Engineer: The target is ribosomal protein S18 acetylase RimI, from Eubacteriales.

Target sequence: MIIKKATGDDLQEILDLQYMAYQSEAKLFNDPDIPPLKQTLPEVYSEYEKGILLKALNEDGKIVGSVRAVCNDDTAYIGKLIVHPDWQRKGIGTRLLLEIEQLCQRERCELFTSTRSTGNIKLYERLGYVSFKETAVNDELRFVYLEKSCR

Starting minibinder: HNYSPNMFIFLQVLPDNIAEQFLKIIDKYGALEEFEEALELFHQSRDSNDPEERARLSAEAESKIDEIIAGMTKAEKKVMTVAVLIYLNFVSP

In silico complex, binder last:
Amino acid sequence: MIIKKATGDDLQEILDLQYMAYQSEAKLFNDPDIPPLKQTLPEVYSEYEKGILLKALNEDGKIVGSVRAVCNDDTAYIGKLIVHPDWQRKGIGTRLLLEIEQLCQRERCELFTSTRSTGNIKLYERLGYVSFKETAVNDELRFVYLEKSCR
Amino acid sequence: HNYSPNMFIFLQVLPDNIAEQFLKIIDKYGALEEFEEALELFHQSRDSNDPEERARLSAEAESKIDEIIAGMTKAEKKVMTVAVLIYLNFVSP
Repeated sequence: MIIKKATGDDLQEILDLQYMAYQSEAKLFNDPDIPPLKQTLPEVYSEYEKGILLKALNEDGKIVGSVRAVCNDDTAYIGKLIVHPDWQRKGIGTRLLLEIEQLCQRERCELFTSTRSTGNIKLYERLGYVSFKETAVNDELRFVYLEKSCR
Repeated sequence: HNYSPNMFIFLQVLPDNIAEQFLKIIDKYGALEEFEEALELFHQSRDSNDPEERARLSAEAESKIDEIIAGMTKAEKKVMTVAVLIYLNFVSP
């Protein structure tokens, strides 16, 4: 397995992987229209141009994972950590997260996820993230924010 | 001050310090109405069942954001860009 920066030619494959990986979240929320399932290629291209986008490749050169970040001077804001369902629980998510933290080289890393995504929260906590804030977006959606000292 | 429903959601997903900086910049340039129009385009994109229409609407929203920030300083553009990208990425794995 190899992790490296995505290219412009990878973005459709990454978006297709995103749609597949977020099916479990859609079921969790009983909502087929959660934002990651509605994201468009122009939006992904903007994230690619204005931030950092990594891909994880299997032995066949297929993209089986991805992660994104945007950085200001002191903080890396990490999101869309995705792993192909057939490749989960093999440490790919952990390696992607650690790689983008190292690449960004910021003092602080921050991310957020739904409070209902308890598996994601446990993963982030095992990797040294600590919750520091919750926000209710609406009656059905709450986010928990987690942070880590990264350099 | 009365923000649109889309603007309330936008501000709620941001870190407090970024939301504060964002609002100062929007006020300085008088760009609230134009920015809310961009958010409405993102909302319309999300509501569409046509992938080509979603792509067109989100591209239009991105272009409108680029126009809004074009005259800002480098530091101000960074705050705006970070804020928008956090908003677009508000659900993580």

All structures and binding effects here are computed; none are measured.

What are F42Y and T81S together likely to do to binding?

Analyst: Likely diminish it. Binder Tyr42 rests against target Glu43 as Phe42 did, but Ser81 only grazes target Lys50, which Thr81 leaned on. That loss may outweigh new hydrogen bonds elsewhere, though neither change is isolated. The start remains the running best.

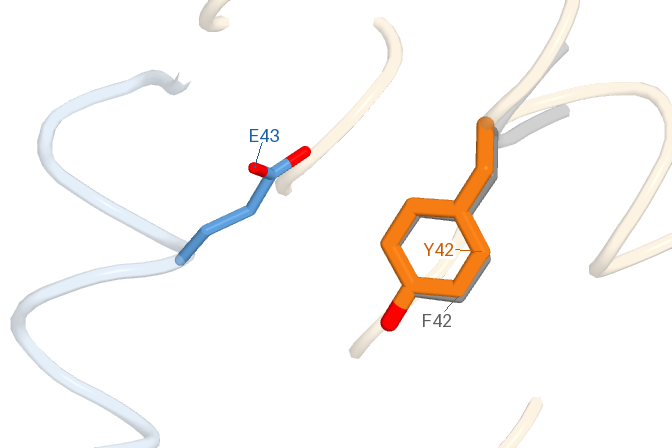
F42Y beside target Glu43, with the old side chain gray, the new one orange and the target blue. In every panel, a dashed line is a polar contact in that particular model; the description keeps to bonds found in a majority of the models.

Engineer: Does N89Q with S92Y weaken or strengthen binding?

Analyst: It's predicted to weaken it greatly. Binder Asn89 sat against target Gly79 and hydrogen-bonded to Lys80, while binder Ser92 brushed target Tyr22, Lys80 and Phe112. Both replacements are larger and may crowd the site, but the variant can't be placed reliably.

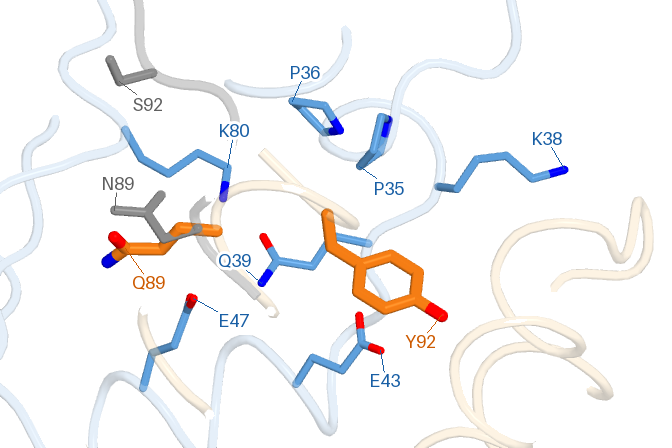
N89Q and S92Y overlaid on the earlier pose, near target Gln39, Glu47 and Lys80.

Engineer: Is Q12W with K78W favourable or unfavourable?

Analyst: Very unfavourable, by prediction. Binder Gln12 lightly touched the target around Val137, and binder Lys78 just reached target Cys71. Tryptophan may be too bulky at either spot, but the resulting complex is too uncertain to tell.

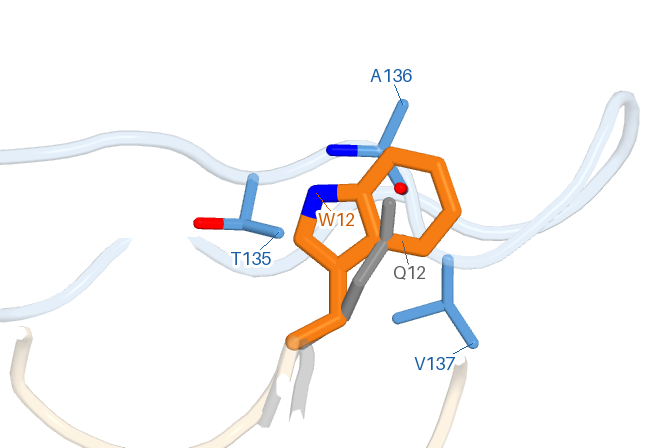
Q12W overlaid on the earlier pose, near target Thr135, Ala136 and Val137.

Engineer: Would the variant with S92Y alone be predicted to bind more weakly than the running best, or more strongly?

Analyst: Much more weakly, most likely, with no dependable binding arrangement. The serine's space beside target Tyr22, Lys80 and Phe112 probably can't hold a ring. This change could account for the second round's result, leaving the effect of N89Q unknown.

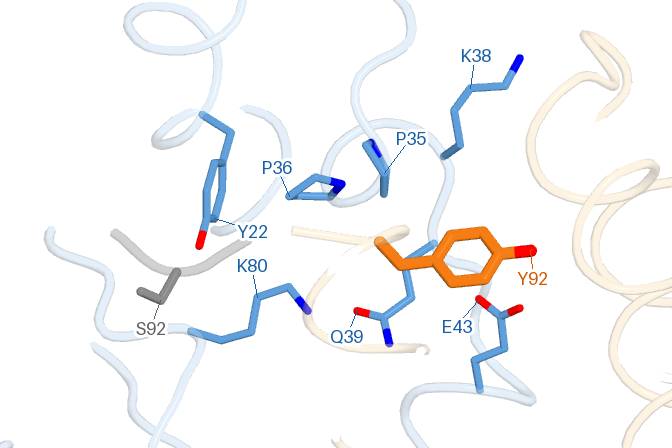
S92Y overlaid on the earlier pose, near target Tyr22, Gln39 and Lys80.

Engineer: Is the binder expected to bind better with R46E?

Analyst: No, it's predicted to be far worse. Binder Arg46 lay against target Lys38, made a backbone hydrogen bond with it, and formed a salt bridge with target Glu43. The variant's placement is uncertain, but glutamate would plausibly turn that attraction into repulsion.

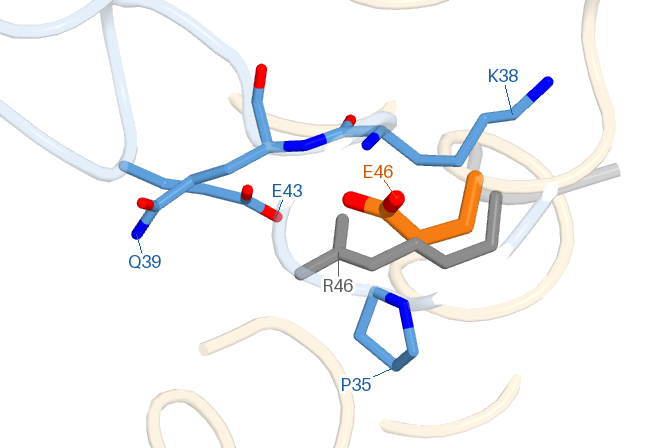
R46E overlaid on the earlier pose, near target Lys38 and Glu43.

Engineer: Real talk, is R46K with K78G bad news for binding?

Analyst: Yes, predicted binding suffers badly, and no trustworthy pose emerges. Lysine keeps the charge but may not reproduce arginine's fit against target Lys38 and Glu43. Glycine removes a light touch on target Cys71 and may loosen the binder's fifth helix. Either could be responsible.

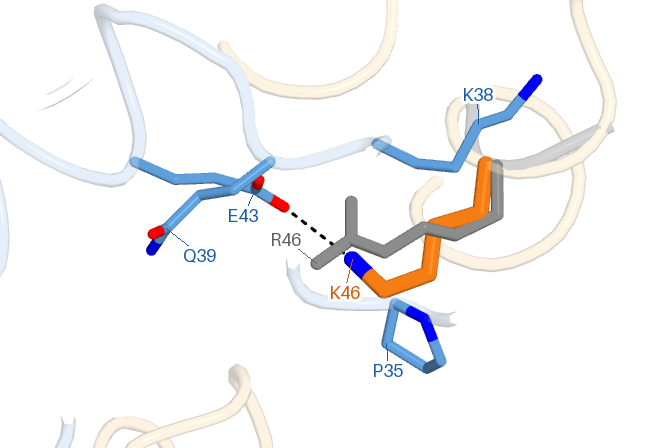
R46K near target Lys38, Gln39 and Glu43.

Engineer: What's F42I likely to do?

Analyst: Likely diminish binding. Phe42, on the binder's third helix, rests on target Glu43, which isoleucine hardly reaches. The ring's broad face probably covers that side chain better, and contacts gained elsewhere don't appear to compensate.

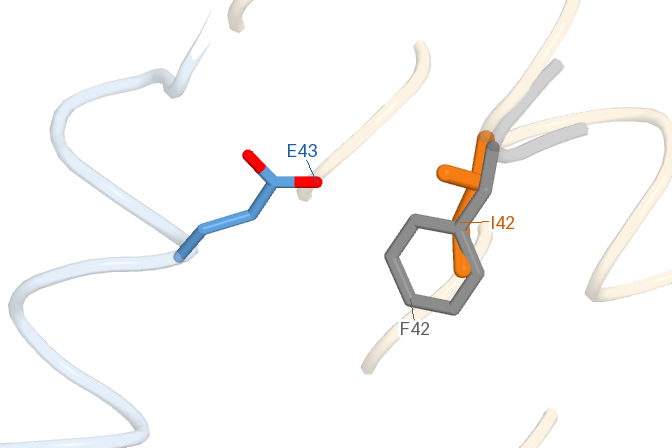
F42I beside target Glu43.

Engineer: Does E62D weaken or strengthen binding?

Analyst: It weakens it in the prediction. On the binder's fourth helix, the shorter Asp62 keeps glutamate's hydrogen bond to target Ser46 and adds a salt bridge to target Lys50. These contacts don't explain the decline.

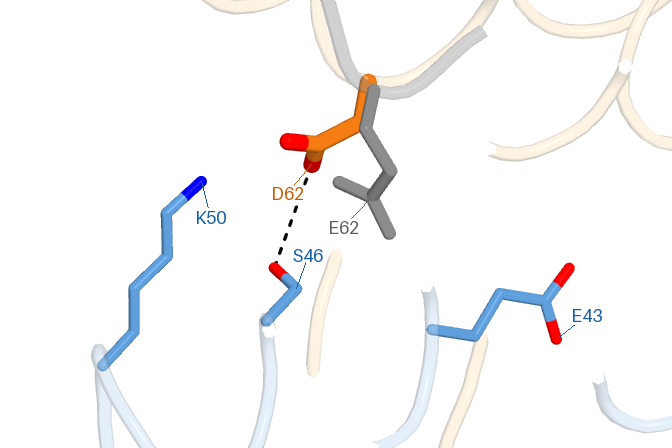
E62D near target Glu43, Ser46 and Lys50.

Engineer: Is S58F favourable or unfavourable?

Analyst: It's expected to be unfavourable. Binder Ser58 nestles against target Thr40 and Glu43, hydrogen-bonding to the threonine. Phenylalanine lacks the hydroxyl and probably needs too much room, though its position is unresolved.

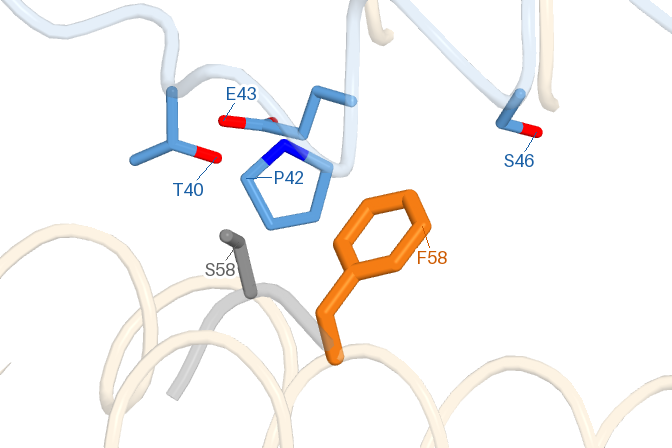
S58F near target Thr40, Pro42 and Glu43.

Engineer: Would the F90A variant be expected to bind more weakly or more strongly?

Analyst: Far more weakly, most likely. Binder Phe90 sits against the rings of target Phe112 and Phe143. The variant has no reliable pose, but alanine would presumably leave that hydrophobic patch uncovered.

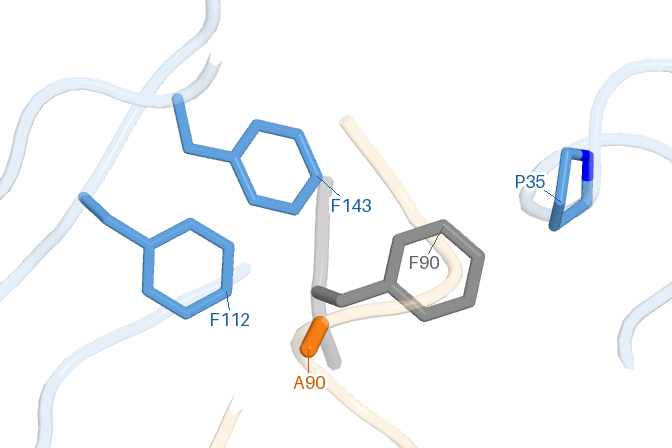
F90A near target Pro35, Phe112 and Phe143.

Engineer: Is the binder expected to bind better with T81D?

Analyst: Yes, far better by prediction. On the binder's fifth helix, Asp81 keeps threonine's contact with target Lys50 and adds a salt bridge to it. Binder Lys78 also gains a hydrogen bond to the backbone of target Cys71. That bond appeared in poorer variants too, so the charge pairing is the likelier cause. T81D joins the running best.

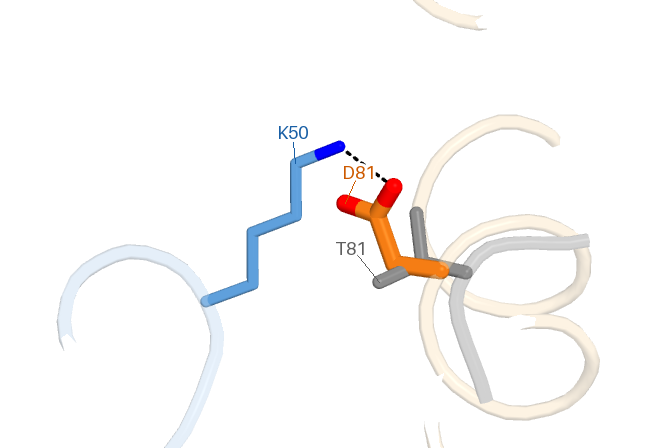
T81D beside target Lys50.

Engineer: Is R54E bad news for binding?

Analyst: Yes, modelled binding drops sharply. Binder Arg54 lay against target Lys38 despite their like charges, so glutamate looks attractive on paper. Yet the variant can't be positioned with confidence, and the contacts don't say why.

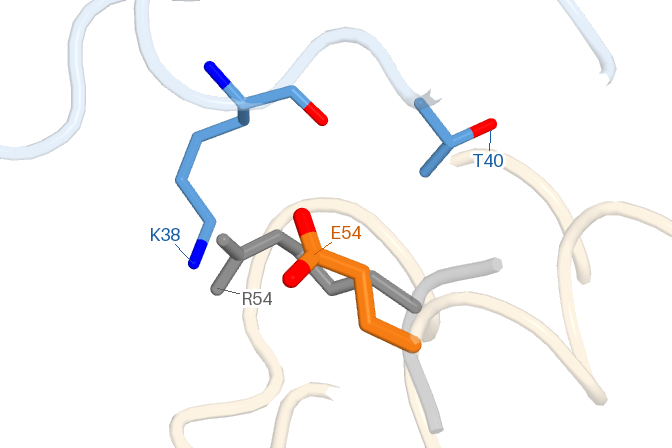
R54E near target Lys38 and Thr40.

Engineer: What are L85S and I86F likely to do?

Analyst: Likely diminish binding a great deal. Binder Leu85 spanned target Glu47, Lys50 and Val70, whereas serine reaches only Val70. Binder Phe86 keeps isoleucine's contact with target Tyr77 and adds Phe112 and Tyr145. Lost nonpolar coverage at 85 may outweigh that, but the changes aren't separated, and other contacts shift too.

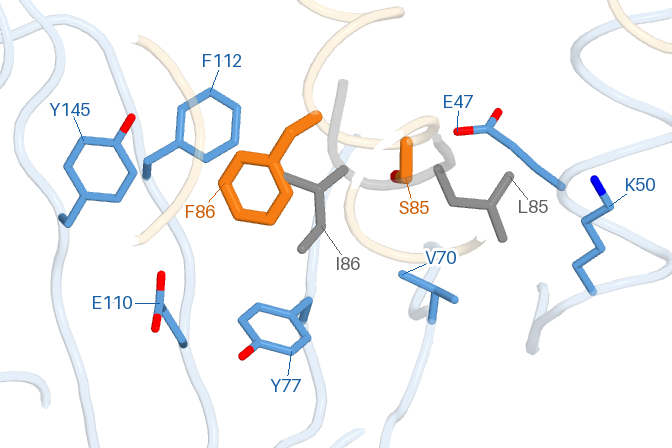
L85S and I86F near target Lys50, Val70, Tyr77 and Phe112.

Engineer: Does V91L weaken or strengthen binding?

Analyst: It's predicted to strengthen it. Local contacts don't explain this: binder Val91 lay against target Pro35, Pro36 and Phe143, while leucine only skims Pro35. The benefit may be indirect, as binder Asn89 gains contact with target Phe112, binder Ser92 engages target Gln39 and Lys80, and the charges of binder Arg54 and target Lys38 are no longer close. V91L is carried forward.

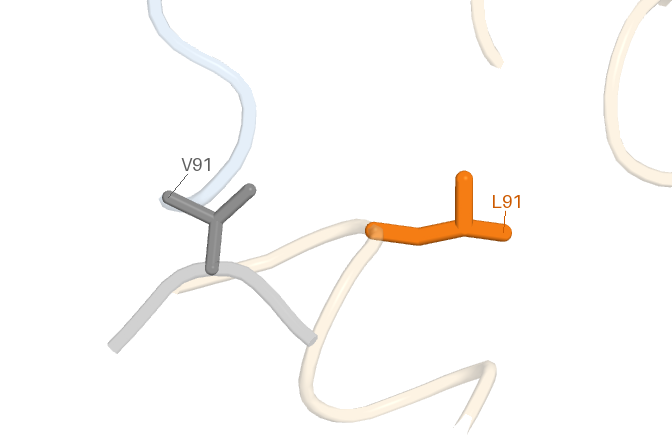
V91L, with the old binder overlaid on the new pose.

Engineer: Is V82S favourable or unfavourable?

Analyst: Strongly unfavourable, by prediction. Binder Val82 fitted against target Val70 and Asn72, while serine only brushes Val70 and Cys71. Binder Lys78 also loses its hydrogen bond to target Cys71. Valine's nonpolar branches probably help seat this helix on the target's strand.

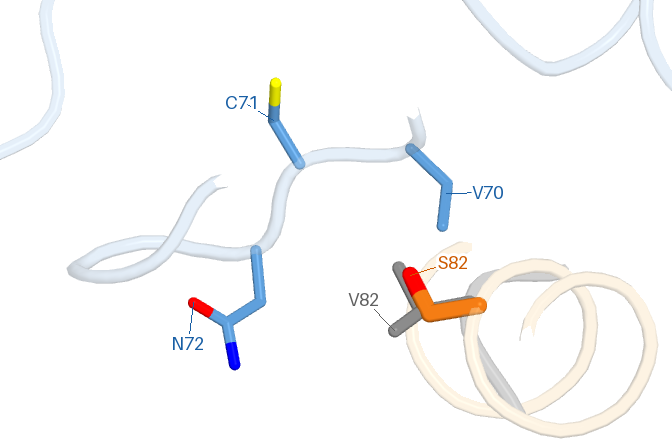
V82S near target Val70, Cys71 and Asn72.

Engineer: Would the V82K variant be predicted to bind more weakly than the running best, or more strongly?

Analyst: Much more weakly, most likely, and where the lysine would sit is unclear. Taken with serine, this suggests the spot beside target Val70 and Asn72 suits a compact hydrophobic group over a small polar or long charged one.

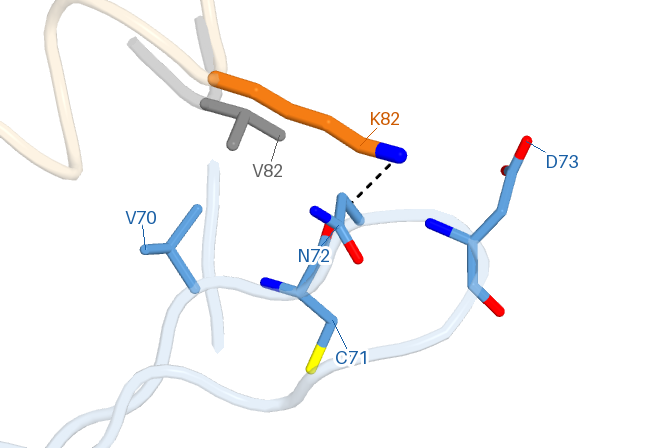
V82K near target Val70, Asn72 and Asp73.

Engineer: Is the binder expected to bind better with L85V and P93Y?

Analyst: Yes, it's predicted to. Binder Val85 retains leucine's contacts with target Glu47, Lys50 and Val70. At the binder's tip, Tyr93 keeps proline's backbone hydrogen bond to target Tyr22 and its contacts with Pro35, Phe112 and Phe143, while adding Pro36 and Leu141. Binder Ser92 gains hydrogen bonds to target Gln39 and Lys80, although binder Asp66 loses its salt bridge to target Lys50. Wider hydrophobic coverage by the ring is a plausible cause, but neither change is isolated. Both join the running best.

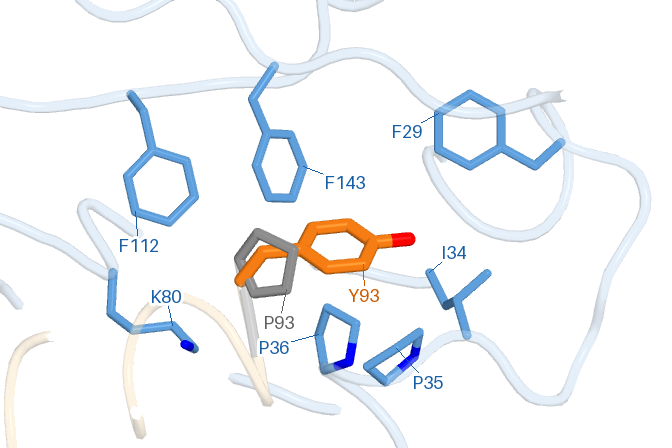
P93Y near target Pro35, Pro36, Phe112 and Phe143.

Engineer: Which design is best overall?

Analyst: The one carrying T81D, L85V, V91L and P93Y. It has a confidently modelled interface and is predicted to bind far better than the start.

Its sequence: HNYSPNMFIFLQVLPDNIAEQFLKIIDKYGALEEFEEALELFHQSRDSNDPEERARLSAEAESKIDEIIAGMTKAEKKVMDVAVVIYLNFLSY

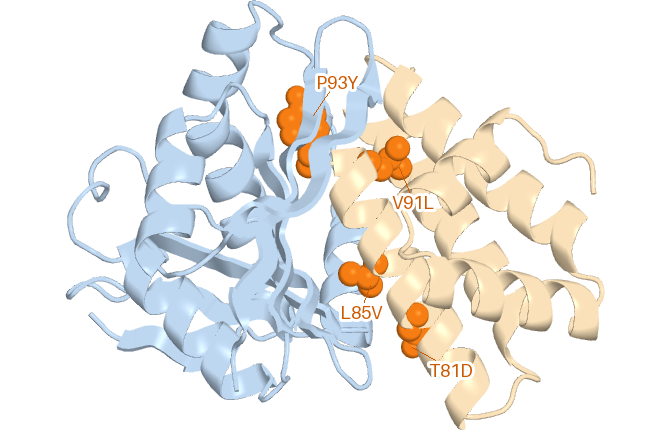
The whole final complex, with the target pale blue, the binder pale orange and the changed side chains as orange spheres.

Engineer: What does this target want from a binder?

Analyst: Along the binder's fifth helix, the predictions favor aspartate at 81 beside target Lys50, although the final model shows contact there without the salt bridge. They favor compact hydrophobic side chains at 82 and 85 against target Val70. Toward the binder's tip, they favor rings at 90 and probably 93 over the patch around target Phe143, leucine at 91, and a small polar residue at 92 near target Gln39 and Lys80.

On the binder's third and fourth helices, they favor keeping Phe42, Arg46 and the small Ser58 around target Glu43, along with Arg54 and Glu62.

They argue against bulky rings at binder positions 58 and 92, glutamate at 46 or 54, serine or lysine at 82, and trimming Phe90 to alanine. A promising charge pair is not enough by itself, as E62D and R54E both lower predicted binding.